# Sequence edits in a minibinder against a bacterial DUF72 protein

The target is a bacterial DUF72 domain-containing protein.

Target sequence: MLGSERRSPVTIHVGTSGWSYSGWKGRFYPPELPSRNWLPYFAQHFTTVEINMTFYRFPQPATLRGWLAKTPPNFKFTLKANRRITHLKKLKDVAHDVRYFYILAANLKDKLGCILFQLPPSLAIDLELLDNFLDTLSSQFQNVIEFRHQSWYTPEVYQRLQLHQVAFCNVSSKKVPPTSLVTARASYFRFHGLTGGYRYSYPEEELRQWAEEIKKAQAEETYVYFNNDYKAFAVYNAQTIKKLITD

Starting minibinder: DRDLVLQGFFIQLIEEQDDFPSFEEGAEHFFNIYQLDADADPSYALTLEEFIQIMEDLYAEFLKQ

Structure prediction before any mutation:
């Protein structure tokens, strides 16, 4: 009996950074849809969302459990790590803060996607700091680091992330070079916009090039988030790249 | 502490201000994120106008340094 089929078990999740934008009313959300129903509506169109509010305030368990009730079984929530870890302490002596954040994040159970540690743009390369920080992370979580200082874009950093199975956050922005690195089981892409940032609308040809890079990455799971929220561009661009990936 | 949360939003607004055509539009962007937490904890509740005023007050203090 022959029948073995080699399939790359690749799952690609496309969504946006946040879902609750007043500018999306009448553009993505029907005008009559109350904002309390926006998350269930969003989850009919996307399989993931990146939560940014957790950067400003540690999440309440009840809020996280409420999101479970409003979304389908296969939906994924990525949480941005609290600024106490990345911006106040700048990764130094954060083992307790990371553990506390993980305990809270675990309330999302199998709907937990990644944990995103976005570093401040002022924090330049420090390999000893990185090594110490990586040692505090648990491999039971899908950890992602977004570097915002160009000095971190070097093989020594990529090799350290690969060793610890931490994803390098690939970014489309004017501030750091574009990459399509795979350093962990998950790969991660953020689209911040080019000229005009949040107001940038990605041309289809640019999204096509990114779709090819995402498909070539062949990570077991891939997370793609659009942060260009102005006039629902993030939604339109996310829908476009979803189509291009499946082509 | 609400004040610490609001300072965090202000810092992000300043870091990304070039991405918005006005300070007010930047503040509105971040207010959409802020209000998700206010639904869970009424002590954090602010209107858009109140949030904008707080960001403007913080900016005025920032400029004095």

All structures and outcomes here are computed rather than measured, with each edit's effect inferred from the predicted interface.

1. V5M with H29N is predicted to weaken binding greatly relative to the starting design, which remains the reference, meaning the best design so far. In the reference, binder Val5 rests against target Tyr56 and Arg57, while binder His29 lies against target Tyr198 and hydrogen-bonds to Asp229. The mutant cannot be placed reliably, so the effects of the longer methionine and the missing histidine ring cannot be separated.

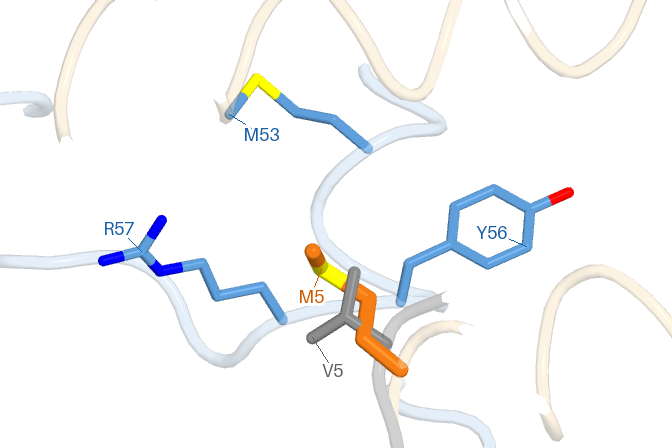
V5M beside target Met53, Tyr56 and Arg57, with the old side chain in gray, the new one in orange and target residues in blue. Here and below, any dashes link polar atoms that lie close in one sampled model; the text counts only contacts that most of the models share.

2. N32S ranks about level with the reference and is not kept. Asparagine and serine both touch target Tyr21 from the binder's second helix, which suggests that a smaller polar side chain is enough for this contact.

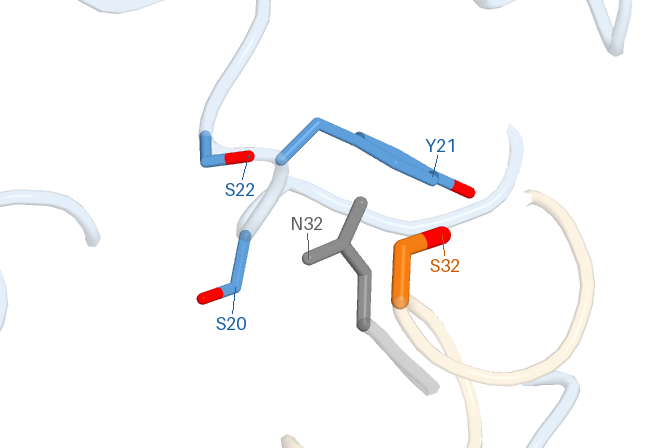
N32S with target Ser20, Tyr21 and Ser22.

3. F9W brings a large predicted loss. Binder Phe9, in the first helix, sits against target Met53 and Tyr56, a natural setting for a hydrophobic ring. Tryptophan may be too bulky for that space, although the mutant gives no dependable complex in which to check. Phe9 stays.

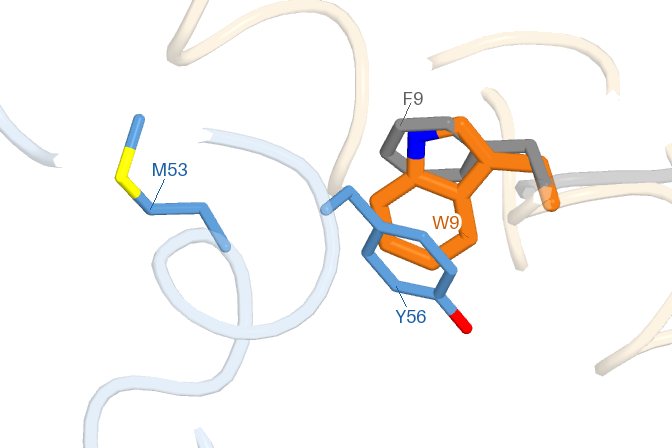
F9W with target Met53 and Tyr56.

4. G8E with D41E ranks far lower, and both edits are dropped. Binder Gly8, in the first helix, only grazes target Tyr56 and Arg83, while the binder's loop residue Asp41 forms a salt bridge with target Arg57. The mutant's placement is uncertain. Adding a charged side chain where there was none is the more drastic change, but this pair does not isolate it.

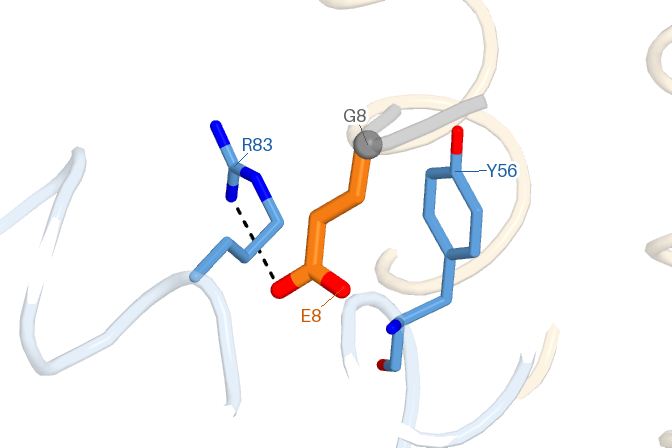
G8E with target Tyr56 and Arg83.

5. V5E is predicted to diminish binding, so valine is retained. Binder Val5 touches both target Tyr56 and Arg57, whereas glutamate keeps only Tyr56 and forms no salt bridge with the arginine. Binder Asp37 also loses its bridge to Arg57 and its contact with target Met53, and binder Ile33 parts from target Asn52. A compact nonpolar group seems to suit this spot better than another acid.

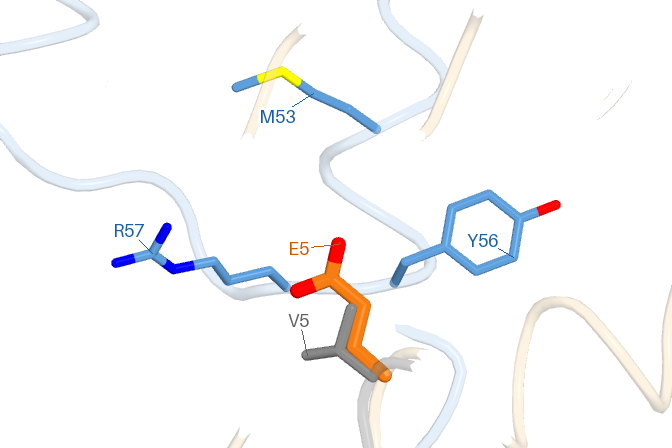
V5E with target Met53, Tyr56 and Arg57.

6. L4E with I11D is predicted to boost binding greatly, and this mutant becomes the reference. Both positions lie in the first helix near target Arg83. Binder Leu4 made a backbone hydrogen bond to it, while Glu4 hardly reaches it. Conversely, binder Ile11 only brushed the arginine, while Asp11 forms a salt bridge. Elsewhere, binder Asn32 gains hydrogen bonds to target Ser22, and binder Glu16 loses its bridge to target Arg148. The new charge pair is a plausible cause, though neither edit is tested alone.

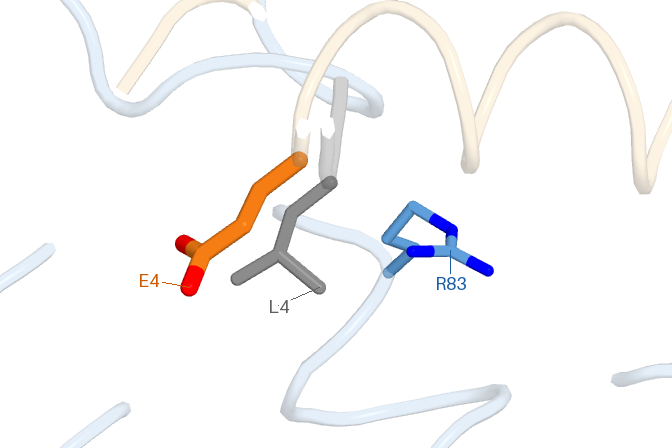
L4E with target Arg83.

7. G8Y ranks far below the new reference and is discarded. Binder Gly8 has only glancing contact with target Tyr56 and Arg83, and with tyrosine there no trustworthy binding arrangement emerges. Sparse contact need not mean spare room: glycine may be what lets the helix lie close to the target.

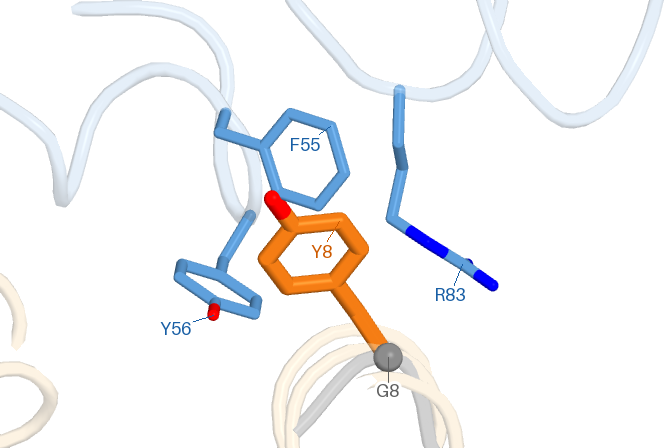
G8Y overlaid on the reference pose, with target Phe55, Tyr56 and Arg83.

8. F30D with F62Y gives a predicted gain, and both edits enter the reference. Binder position 30, in the second helix, only skims target Tyr56 with either side chain, and position 62, in the third helix, makes no lasting target contact. Binder Glu16 regains its salt bridge to target Arg148 but gives up a hydrogen bond to Tyr198, and binder Phe9 and Ile33 lose touch with target Met53 and Asn52, respectively. The edited residues' own contacts do not explain the result.

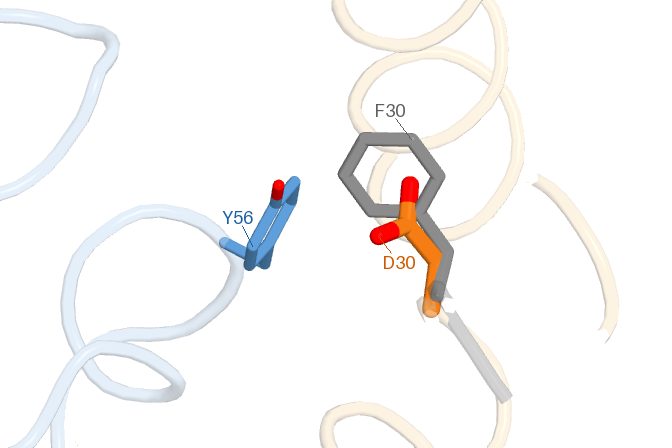
F30D with target Tyr56.

9. D37I is predicted to strengthen binding and is carried forward. Binder Asp37, in the second helix, lay against target Met53 and Arg57 and formed a salt bridge with the latter. Isoleucine keeps both neighbors without the bridge, and binder Tyr44 gains a hydrogen bond to Arg57. A nonpolar side chain probably fits better against methionine and the arginine's hydrocarbon stem, especially as binder Asp41 still pairs with the charge.

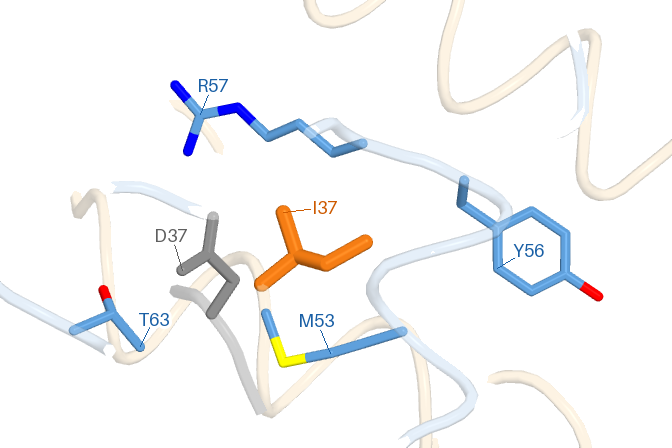
D37I with target Met53, Tyr56, Arg57 and Thr63.

10. F31Y with Y44F leaves predicted binding essentially unchanged, and the reference stands. Binder position 31, in the second helix, has no persistent target contact in either form. At loop position 44, phenylalanine still leans on target Arg57 but lacks the hydroxyl for tyrosine's hydrogen bond. That bond appears dispensable, unless the other edit compensates.

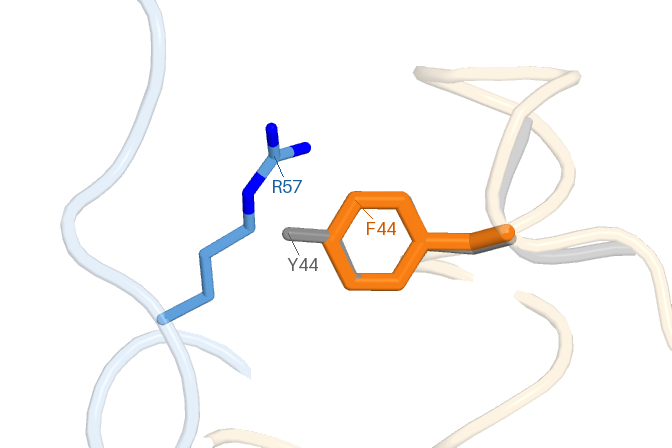
Y44F with target Arg57.

11. G8Q with I33V produces a large predicted loss, and neither edit is kept. In the second helix, binder Val33 preserves isoleucine's contacts with target Asn52, Met53 and Tyr56. Binder Gln8 now presses on target Arg83, whose salt bridge with binder Asp11 disappears. Binder Val5 also loses target Tyr56, and binder Glu15 its bridge to target Arg148. Crowding at position 8 would fit the glutamate and tyrosine mutants too, though I33V may contribute.

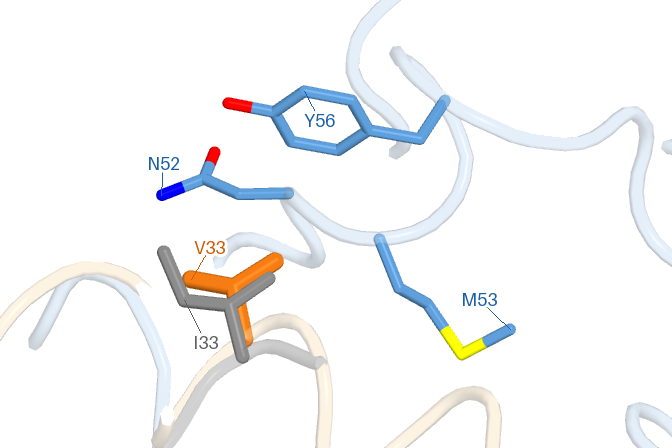
I33V with target Asn52, Met53 and Tyr56.

12. Q12I with N32L is predicted to diminish binding sharply and is set aside. In the reference, binder Gln12 lies against target Phe55 and Tyr56 from the first helix, and binder Asn32 touches target Tyr21 and hydrogen-bonds to Ser22, including its backbone. Leucine's side chain cannot make those bonds, but with no reliable structure for the mutant, either edit could be responsible.

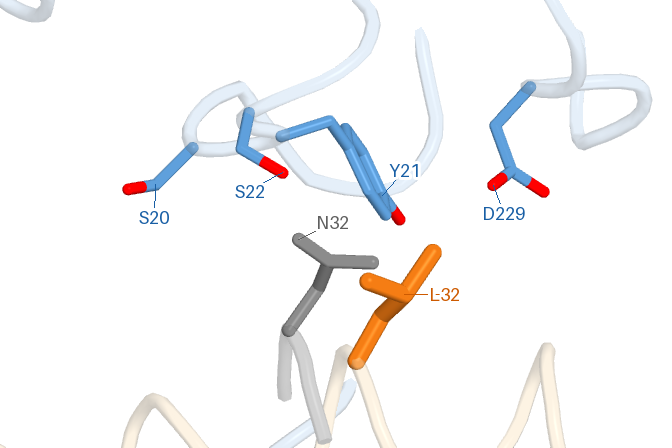
N32L with target Ser20, Tyr21, Ser22 and Asp229.

13. L36I makes little difference to the ranking, so the reference keeps leucine. From the binder's second helix, both isomers contact target Trp19, Ser20 and Met53. This patch seems to accept a hydrophobic side chain of this size with either branching pattern.

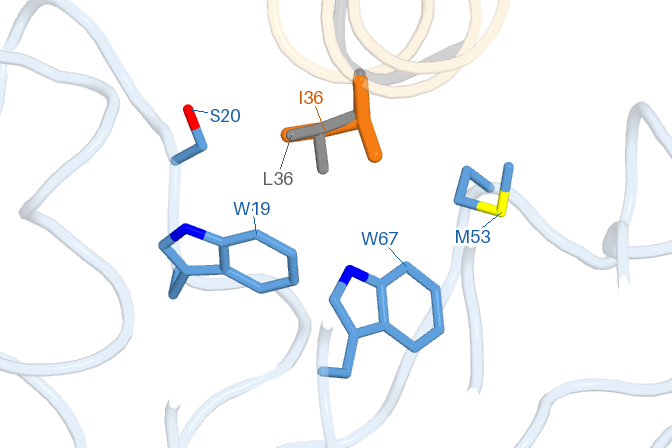
L36I with target Trp19, Ser20, Met53 and Trp67.

14. E16M with E25K ranks far lower and is not adopted. Binder Glu16, in the first helix, forms a salt bridge with target Arg148, and binder Glu25, in the second, does so with target Arg199. Methionine removes one negative charge, and lysine puts a positive charge near an arginine. Lost charge complementarity is a likely reason, but the mutant's position is unresolved and each edit's share is unknown.

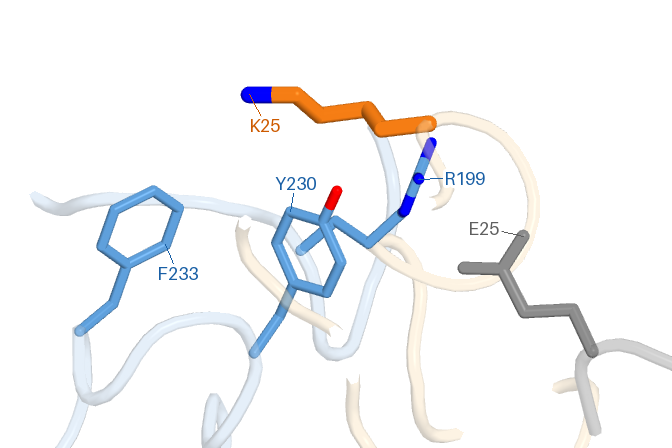
E25K overlaid on the reference pose, with target Arg199, Tyr230 and Phe233.

15. Q12Y with D41E is predicted to weaken binding, leaving the reference as it is. Binder Tyr12 keeps glutamine's contact with target Phe55 and adds a hydrogen bond to Gln118, but loses Tyr56. Binder Glu41 preserves aspartate's salt bridge to target Arg57, although binder Tyr44 no longer hydrogen-bonds there. Binder Glu16 gains a bridge to target Lys175, while binder Glu15 loses its bridge to target Arg148 and binder Val5 leaves Tyr56. The larger side chains may unsettle their neighbors, and new polar contacts evidently do not guarantee a predicted gain.

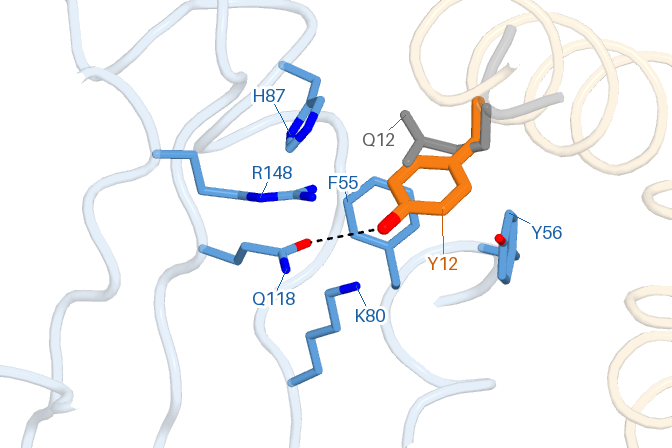
Q12Y with target Phe55, Tyr56, Lys80, His87, Gln118 and Arg148.

16. H29M ranks on a par with the reference, which keeps histidine. Binder Met29 loses the hydrogen bond to target Asp229 but still touches that residue and Tyr198, and also reaches target Tyr21. The added packing may offset the missing bond.

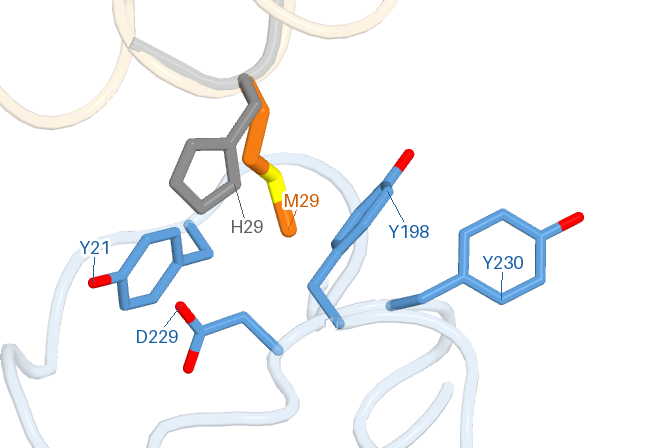
H29M with target Tyr21, Tyr198, Asp229 and Tyr230.

The best design overall is mutant 9, which carries L4E, I11D, F30D, D37I and F62Y. It ranks far higher than the starting design, and its interface is predicted with confidence.

Final sequence: DRDEVLQGFFDQLIEEQDDFPSFEEGAEHDFNIYQLIADADPSYALTLEEFIQIMEDLYAEYLKQ

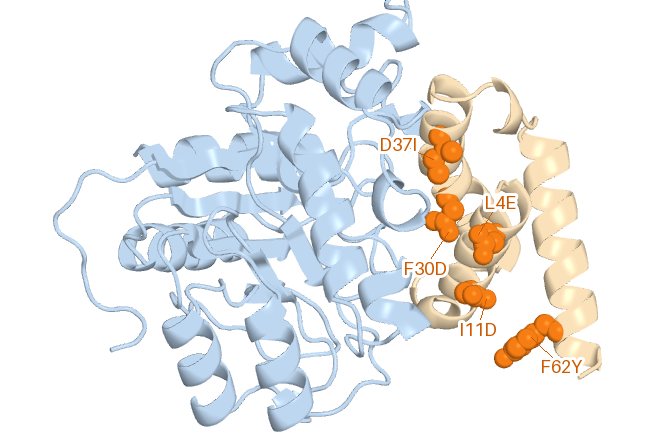
The whole final complex, with the target in pale blue, the binder in pale orange and side chains that differ from the start as orange spheres.

Against this target, the predictions favor a binder that meets the basic residues with acids. In the final design, binder Asp11 pairs with target Arg83, Glu15 and Glu16 with target Arg148, Asp19 with target Lys175, Glu25 with target Arg199, and Asp41 with target Arg57. Acids are not favored everywhere near an arginine, however: beside Arg57, valine outranks glutamate at binder position 5, and isoleucine outranks aspartate at 37.

Around target Met53 and Tyr56, the favored side chains are mostly nonpolar, supplied by binder Val5, Phe9, Ile33, Leu36 and Ile37, with Gln12 alongside and glycine at position 8. Binder Phe20 and His29 cover target Tyr198, and binder Asn32 offers a polar partner to target Ser22. The binder appears to tolerate methionine at 29, isoleucine at 36, phenylalanine at 44 and, at least in the starting design, serine at 32.

The predictions argue against enlarging binder Gly8 or Phe9. They also disfavor removing the acids at 16 and 25 together, and the mutants that replace Gln12, although that evidence comes only from paired edits.